The target is a DUF2268 domain-containing protein from Bacillus cereus.

Target sequence: MRSAWPKYEEKMEYIIQWEPNLQIIKTYLKEVKELLNCTENMNITVVYFVGAFDENPFVAPTYDGGIALCLPIENGTSESRVMIAHELTHIVHAKTADFSNSWKCTIGSTVLQEGLATQVGKYIVPEHTDEYYIERNEGWFSSCQNVRNKILTGIYPYLHKSSPEYSMKFTFGKGTTNHYREAYFAGWEIVRTLLENGKSFSEIASIQENEIPAYLECVYKETSVSK

Starting minibinder sequence: MSLRIRLSFDGDTVTVTIDGEEFVFDLDDDPNSSEARIDGFLVQIFVLRTGDGNALVLVEFEPENPDDRRRPFQILVELHDGDRVSLVVD

Co-folded model of the target and the binder:
Amino acid sequence: MRSAWPKYEEKMEYIIQWEPNLQIIKTYLKEVKELLNCTENMNITVVYFVGAFDENPFVAPTYDGGIALCLPIENGTSESRVMIAHELTHIVHAKTADFSNSWKCTIGSTVLQEGLATQVGKYIVPEHTDEYYIERNEGWFSSCQNVRNKILTGIYPYLHKSSPEYSMKFTFGKGTTNHYREAYFAGWEIVRTLLENGKSFSEIASIQENEIPAYLECVYKETSVSK
Amino acid sequence: MSLRIRLSFDGDTVTVTIDGEEFVFDLDDDPNSSEARIDGFLVQIFVLRTGDGNALVLVEFEPENPDDRRRPFQILVELHDGDRVSLVVD
């Protein structure tokens, strides 16, 4: 059991000596753009912040209409590479699929977005086991795998829905099998299946936001992914 | 004119206060949402517990009158147990 003070003392020397490493962000952005076939020039502001030691990278709009990639400095090192690749995939995918800033995006859109981002993370930083790219709590990925087909079948009727309640439940809360983050697991499995069947990252990324729910329905039917 | 929003999470309870009007949610109930009309907005509040045991709060503000010059907006906040957050929206 640790008080906050020893934690800050242990990290203080690291925080003082910390220096930004923009090269990894530039390298990964280039790789993600190539994978998703995005030719647009993109101006991304990189913001570093000091968090509560459990903060993740995130993406936010800037005041002037641009995009900020926000990175916690206390996490440091190679563990953040997968998360950086993940968030950069969202940034690029928003251009290739013409995503709106609306909170009314469909469950299907969330599923494909998170599936693509997790699988691109695995492709760019391939040295880890599958759960590393998607899991937030130990044992969650294995538990979802045990009921994989039920998760995929359970989310299917909701793919066209954009209700905030259901979106929050499938993304952050418990879905139809009482697992947290079922949209992430469903997305991972659907995109993995598409890639195994010969689809490219760029083909998947080109599916426009309003077409995603119908596209996923076709994937279920044609590939029998939920079986 | 400013909207004052306060959020707190204590045990199983999330409290959201918007311009003095208080909404209390028990995270063991499902679903947890509320709706109100405040300062010319239709306000919708959605709350749930995340897999890390935190509370996630979404508040959506949509002007009731289509002639209102203010735009729809929303806030999304993740609260750890014991957190208190105060926000001011102009």

All structures and changes in binding described here are computed predictions, and none has been measured.

The first candidate carries D52F and ranks worse than the starting design. The binder's D52 sits in a loop and hydrogen-bonds to the target's N137, which a phenylalanine side chain cannot do. Losing that bond may matter in this setting, but the candidate has no reliable modelled pose with which to check. The starting design stays.

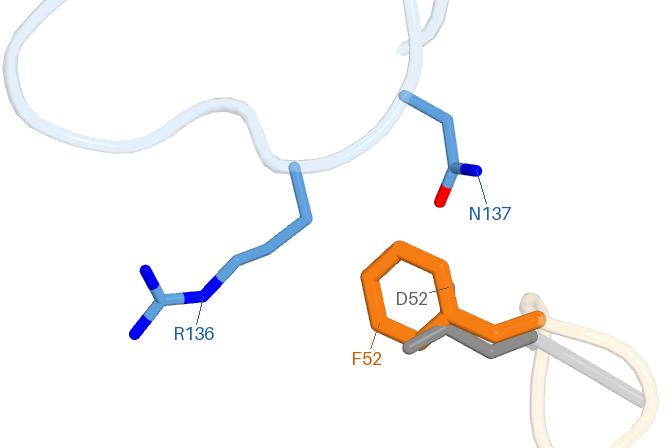
D52F beside target R136 and N137, with the old side chain gray, the new one orange and target residues blue. Throughout, dashed lines are the polar contacts of just the one model drawn; a bond that most other predictions lack is treated as absent in the text.

Next comes D30K/L58I, a large predicted loss. The binder's loop residue D30 has no lasting contact with the target, while L58, on strand 6, rests against target P164 and M168. Isoleucine branches closer to the backbone and might fit there less well, or the charge reversal might be disruptive. With both changed and no dependable pose, neither can be singled out.

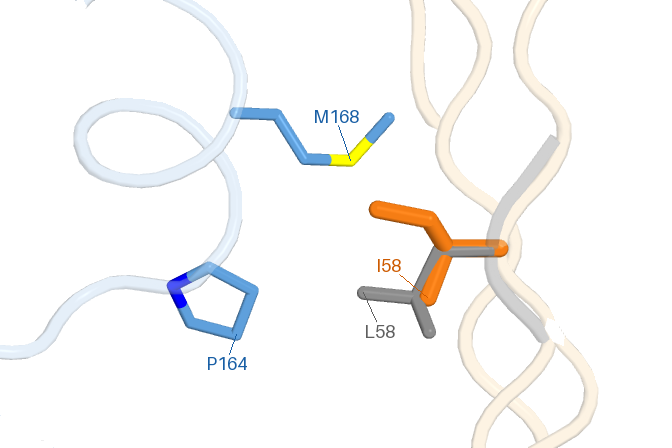
L58I laid onto the earlier design's pose, near target P164 and M168.

G51E is predicted to stabilize the complex. Glycine in this binder loop only grazes target N137, F172 and Y180. Glutamate reaches farther, lying against N137 and Y180, hydrogen-bonding to N137 and forming a salt bridge with target R181. The pose also shifts, and binder L76 takes over from F46 in touching target M168. The gain probably comes from filling a polar site with a complementary side chain. This becomes the best design so far.

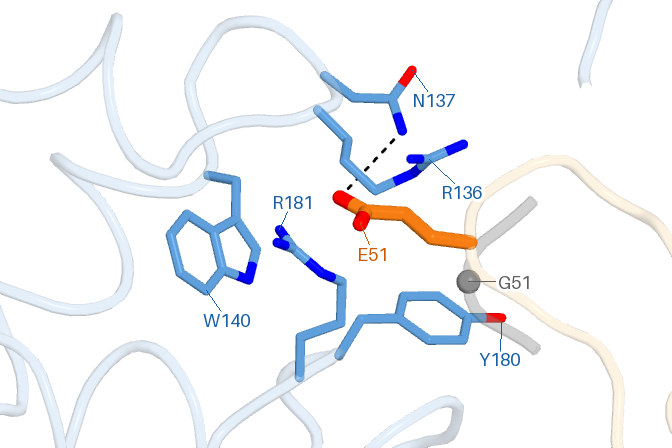
G51E with target R136, N137, W140, Y180 and R181.

E51L/L56F is predicted to bind much more weakly. Leucine cannot make the hydrogen bond or salt bridge of the binder's E51. On strand 6, phenylalanine puts a rigid ring where L56 fitted against target M168 and F172. Lost polar bonds and crowding are both plausible causes, but no trustworthy pose emerges, and the pair is dropped.

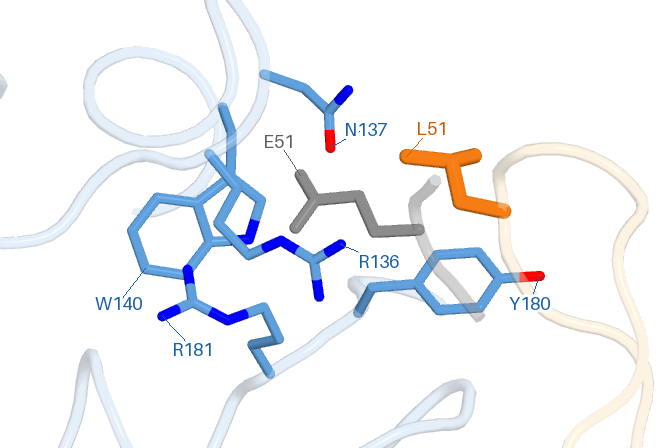
E51L with target R136, N137, W140, Y180 and R181.

With Q74E, the ranking is essentially unchanged. The binder's Q74, on strand 7, lies against target W103, and the similarly shaped glutamate keeps that contact while adding a hydrogen bond to it. Elsewhere, binder F46 replaces L76 against target M168, and binder D52 bonds to target N137. An extra hydrogen bond need not pay, perhaps because a charged group gives up water to make it. Q74 is retained.

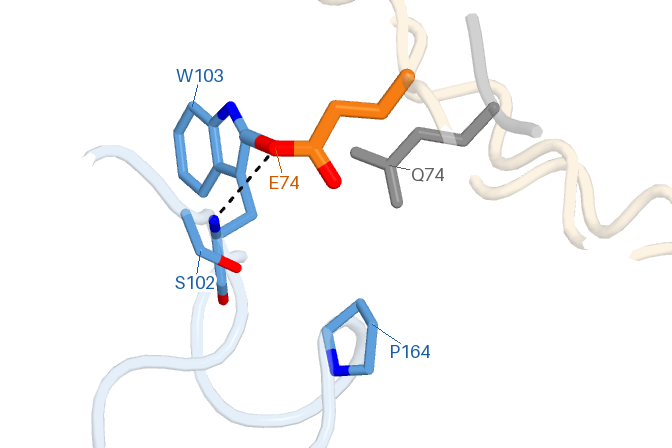
Q74E with target S102, W103 and P164.

F73L also leaves predicted binding about where it was. Neither side chain at this strand 7 position engages the target consistently, which fits the result. Binder D52 gains its bond to target N137 and binder L76 leaves target M168, with no net benefit. The G51E design remains the best so far.

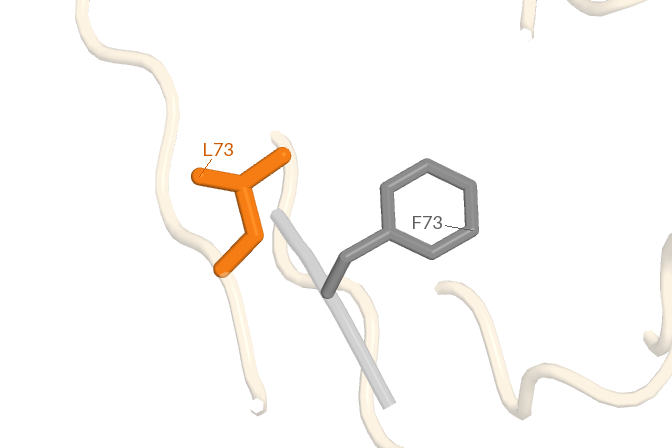
F73L, with no target residue close enough to be drawn.

L48F/H80P is predicted to destabilize the complex severely. The binder's L48, on strand 5, nestles against target M168, K169 and G173, where a ring may be too bulky. In a binder loop, H80 touches and hydrogen-bonds to target D54; proline removes the hydrogen-bond donor and restricts the backbone. The complex cannot be modelled with confidence, so the share of each substitution is unknown.

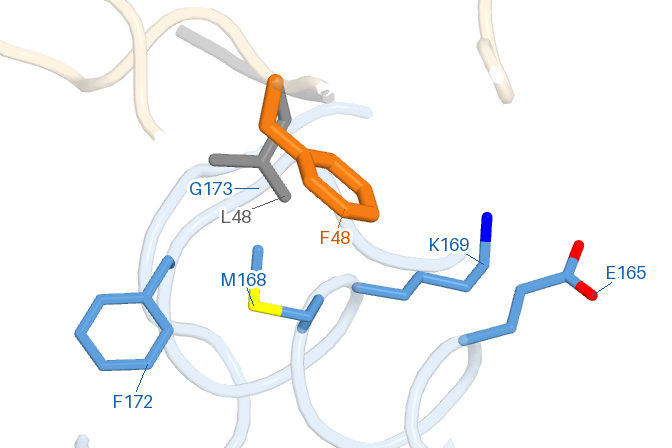
L48F with target E165, M168, K169, F172 and G173.

N32K/T50N gives a predicted gain. Binder position 32, on strand 4, stays clear of steady contact, and position 50, on strand 5, only brushes target F172 and Y180 before and after. The differences lie elsewhere. Binder D29 forms a salt bridge with target K174, and binder F46 settles against target P164 and M168, while binder L58 and L76 lose contact with P164 and M168, respectively. The effect seems indirect and cannot be assigned to either substitution. Both are carried forward.

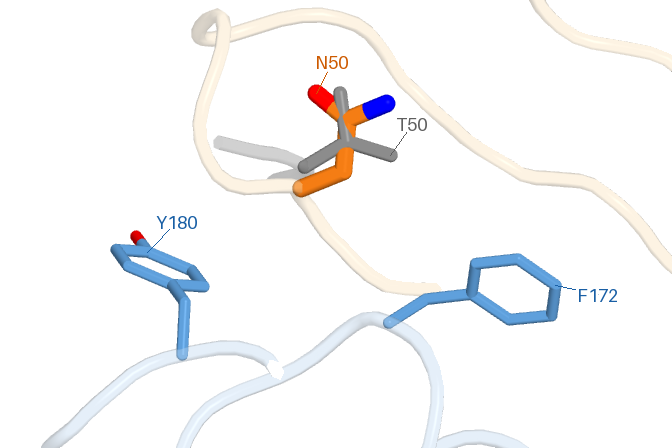
T50N with target F172 and Y180.

L48E/L56E is predicted to diminish binding. These two binder leucines cover target M168 and F172, with L48 also touching G173. E48 makes only glancing contacts, even with the target's lysines K169 and K174, and E56 keeps F172 alone. The pose moves: binder E60 gains a salt bridge to target K104 and binder Q74 bonds to the backbone of target W103, but the salt bridges from binder D29 and E51 disappear. Charged groups appear to be a poor cover for this hydrophobic patch, and the leucines stay.

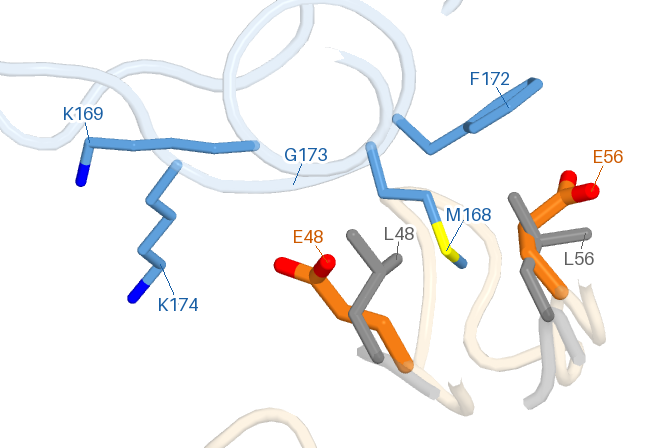
L48E/L56E with target M168, K169, F172, G173 and K174.

L56I/F73W is predicted to bind more tightly. Isoleucine preserves the binder's hydrophobic contact with target M168 and F172. F73 had only skimmed target W103, and its replacement holds no steady contact. Nearby, binder L76 now meets target F172, and binder E78 forms a salt bridge with target R136. A subtly better fit of the sheet could explain the gain, although neither substitution is tested alone. The pair joins the best design so far.

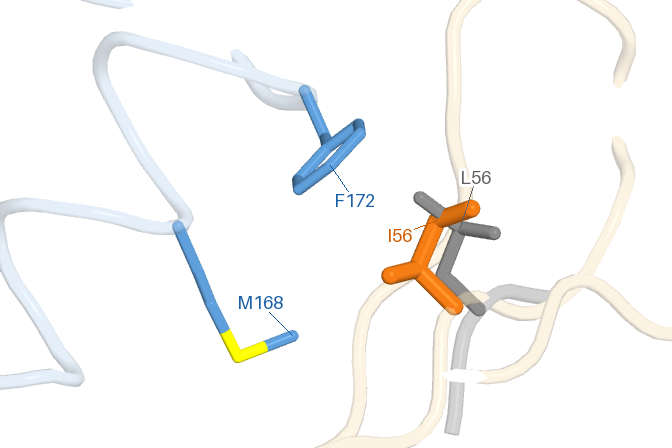
L56I with target M168 and F172.

H80R/D83E makes no appreciable difference to the ranking. Arginine keeps the binder's contact with target D54 and exchanges histidine's hydrogen bond for salt bridges to target D54 and E55. Binder position 83, on strand 8, has no persistent partner in either form. The charges match well, but salt bridges at an interface edge compete with water and may add little. Neither substitution is kept.

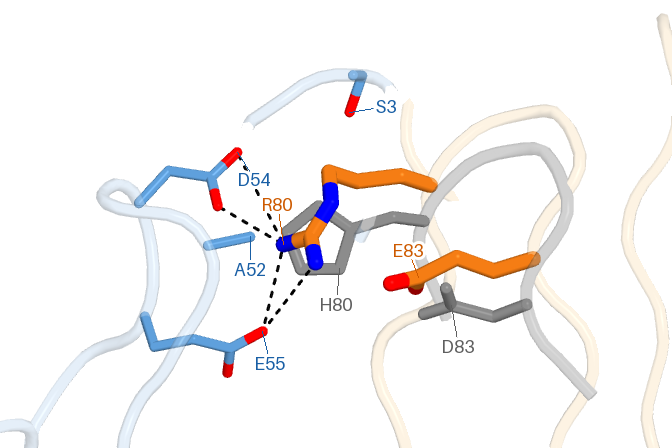
H80R/D83E with target S3, A52, D54 and E55.

L48Y/L76Q ranks far worse. Binder L48 had covered target M168, F172 and G173, and binder L76, on strand 7, had leaned on F172. The candidate brings a bulky ring to one site and a polar amide to the other, and yields no credible pose. Both aromatic replacements of L48 thus accompany large predicted losses, which suggests limited room, though each comes with a second substitution.

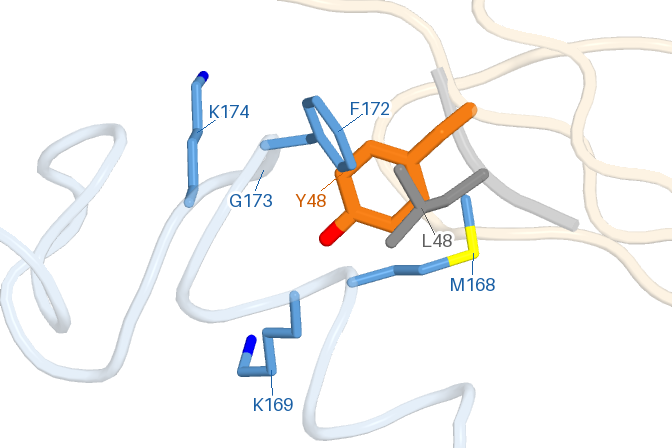
L48Y with target M168, K169, F172, G173 and K174.

H80R on its own ranks level with the best design so far. Again the binder trades a hydrogen bond to target D54 for salt bridges with target D54 and E55. This indicates that D83E was not hiding a benefit from the arginine. H80 stays for now.

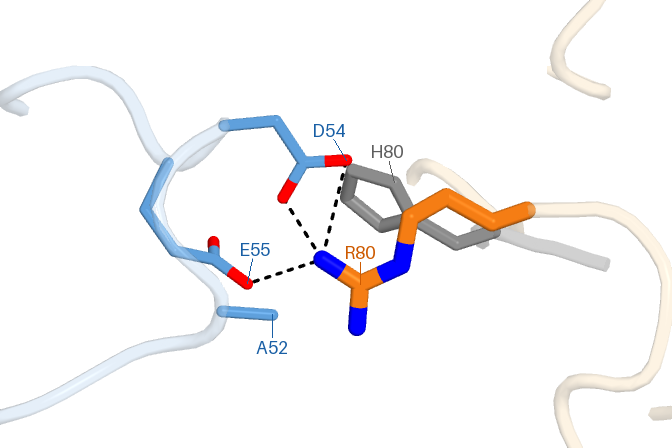
H80R with target A52, D54 and E55.

D52F/H80R brings neither a predicted gain nor a loss, and is set aside. Binder D52, which by now forms a salt bridge with target R136 as well as its bond to N137, gives way to a ring lying against both. Binder R80 finds no steady partner, and binder E78 loses its salt bridge to R136. The new packing may offset the lost polar bonds. D52F ranked worse in the starting design, so its cost seems to depend on the surroundings, perhaps on whether binder E51 is there to hold target N137.

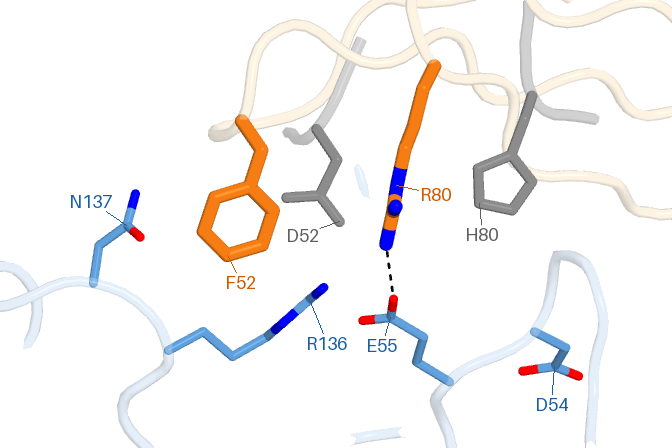
D52F/H80R with target D54, E55, R136 and N137.

F46R produces a predicted loss. On the binder's strand 5, arginine touches the same target residues as phenylalanine, P164, E165 and M168, so the contacts alone do not explain it. Most likely a flat, nonpolar ring suits the proline and methionine better than a flexible charged chain, and no salt bridge to E165 appears in compensation. F46 is retained.

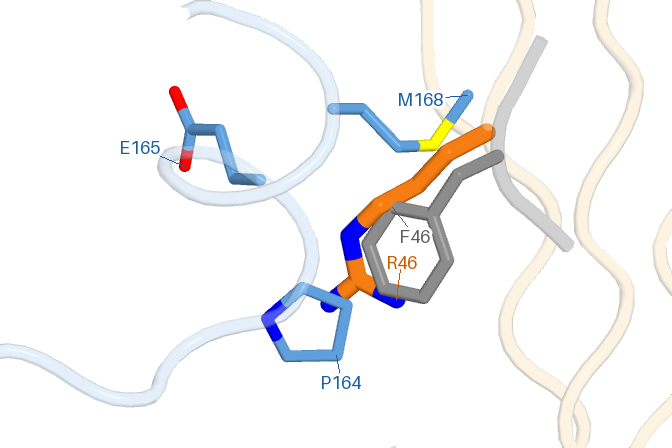
F46R with target P164, E165 and M168.

P31V/H80R is predicted to boost binding. Proline in this binder loop had no regular contact, whereas valine reaches target E165 and K169, presumably against the nonpolar stems of their side chains. Binder R80 lies against target D54, with a salt bridge replacing histidine's hydrogen bond. Since H80R alone was neutral on the same design, P31V is the likely source of the gain. Both go into the new best design so far.

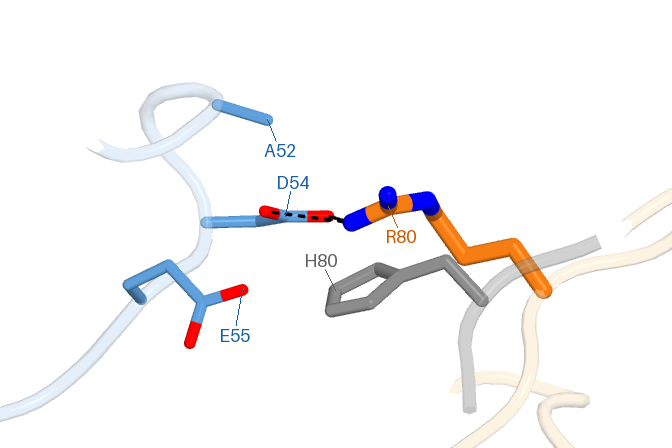
H80R with target A52, D54 and E55.

M1L/L58H ranks about the same and is not adopted. The binder's first residue stays out of steady contact either way. Histidine at binder position 58 keeps leucine's contact with target M168 and adds P164. This site seems able to accept a more polar ring, without profiting from it.

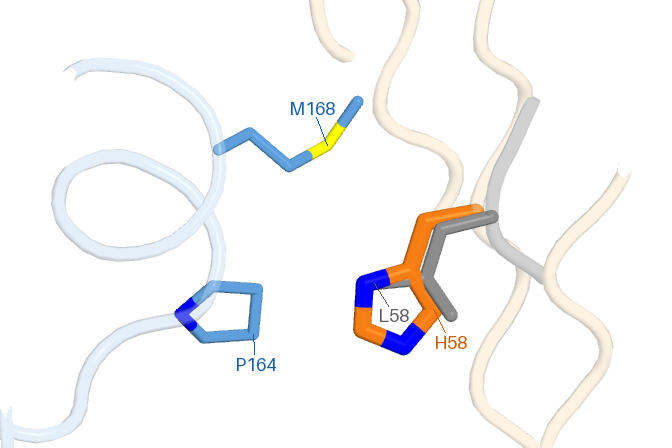
L58H with target P164 and M168.

The best design overall is therefore the P31V/H80R candidate, which differs from the start by P31V/N32K/T50N/G51E/L56I/F73W/H80R. It ranks far better than the starting design, and its interface is predicted with confidence.

Final sequence: MSLRIRLSFDGDTVTVTIDGEEFVFDLDDDVKSSEARIDGFLVQIFVLRNEDGNAIVLVEFEPENPDDRRRPWQILVELRDGDRVSLVVD

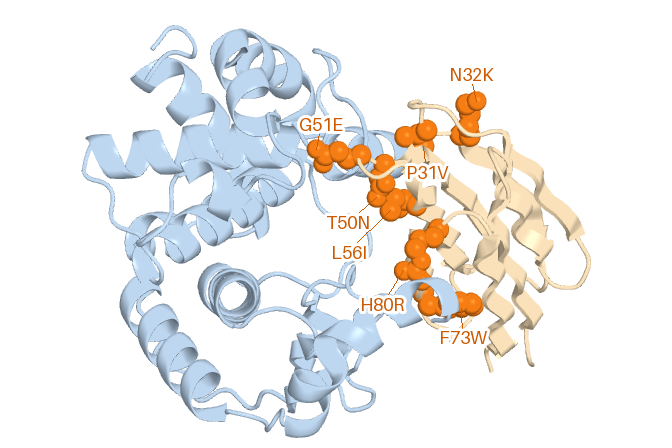
The whole final complex, with the target pale blue, the binder pale orange and side chains that differ from the start as orange spheres.

The predictions favor a binder that covers the target's helical patch of P164, M168 and F172 with nonpolar side chains. Binder F46, L48, I56, L58 and L76 do this, and V31 extends the cover to target E165 and K169. The preferred pattern is an aromatic ring at 46 and medium-sized aliphatic residues at 48, 56 and 76, with some latitude at 58.

Around this core, the predictions favor polar partners for the target's loops. Glutamate at binder position 51, against target N137 and Y180, is the clearest single gain, although its salt bridge to R181 is absent from the final model. Binder D29 pairs with target K174 and Y180, and binder D52 with target R136 and N137. Binder P72 and Q74 rest on target W103, while histidine or arginine at binder position 80 serves about equally against target D54.

The predictions argue against charge in the core, whether arginine at 46 or glutamates at 48 and 56 together. Aromatic rings at 48 or 56, leucine at 51, glutamine at 76, proline at 80 and the D30K/L58I pair also call for caution, though these are seen only in double substitutions. Extra polar bonds at binder positions 74 and 80 bring no predicted gain by themselves.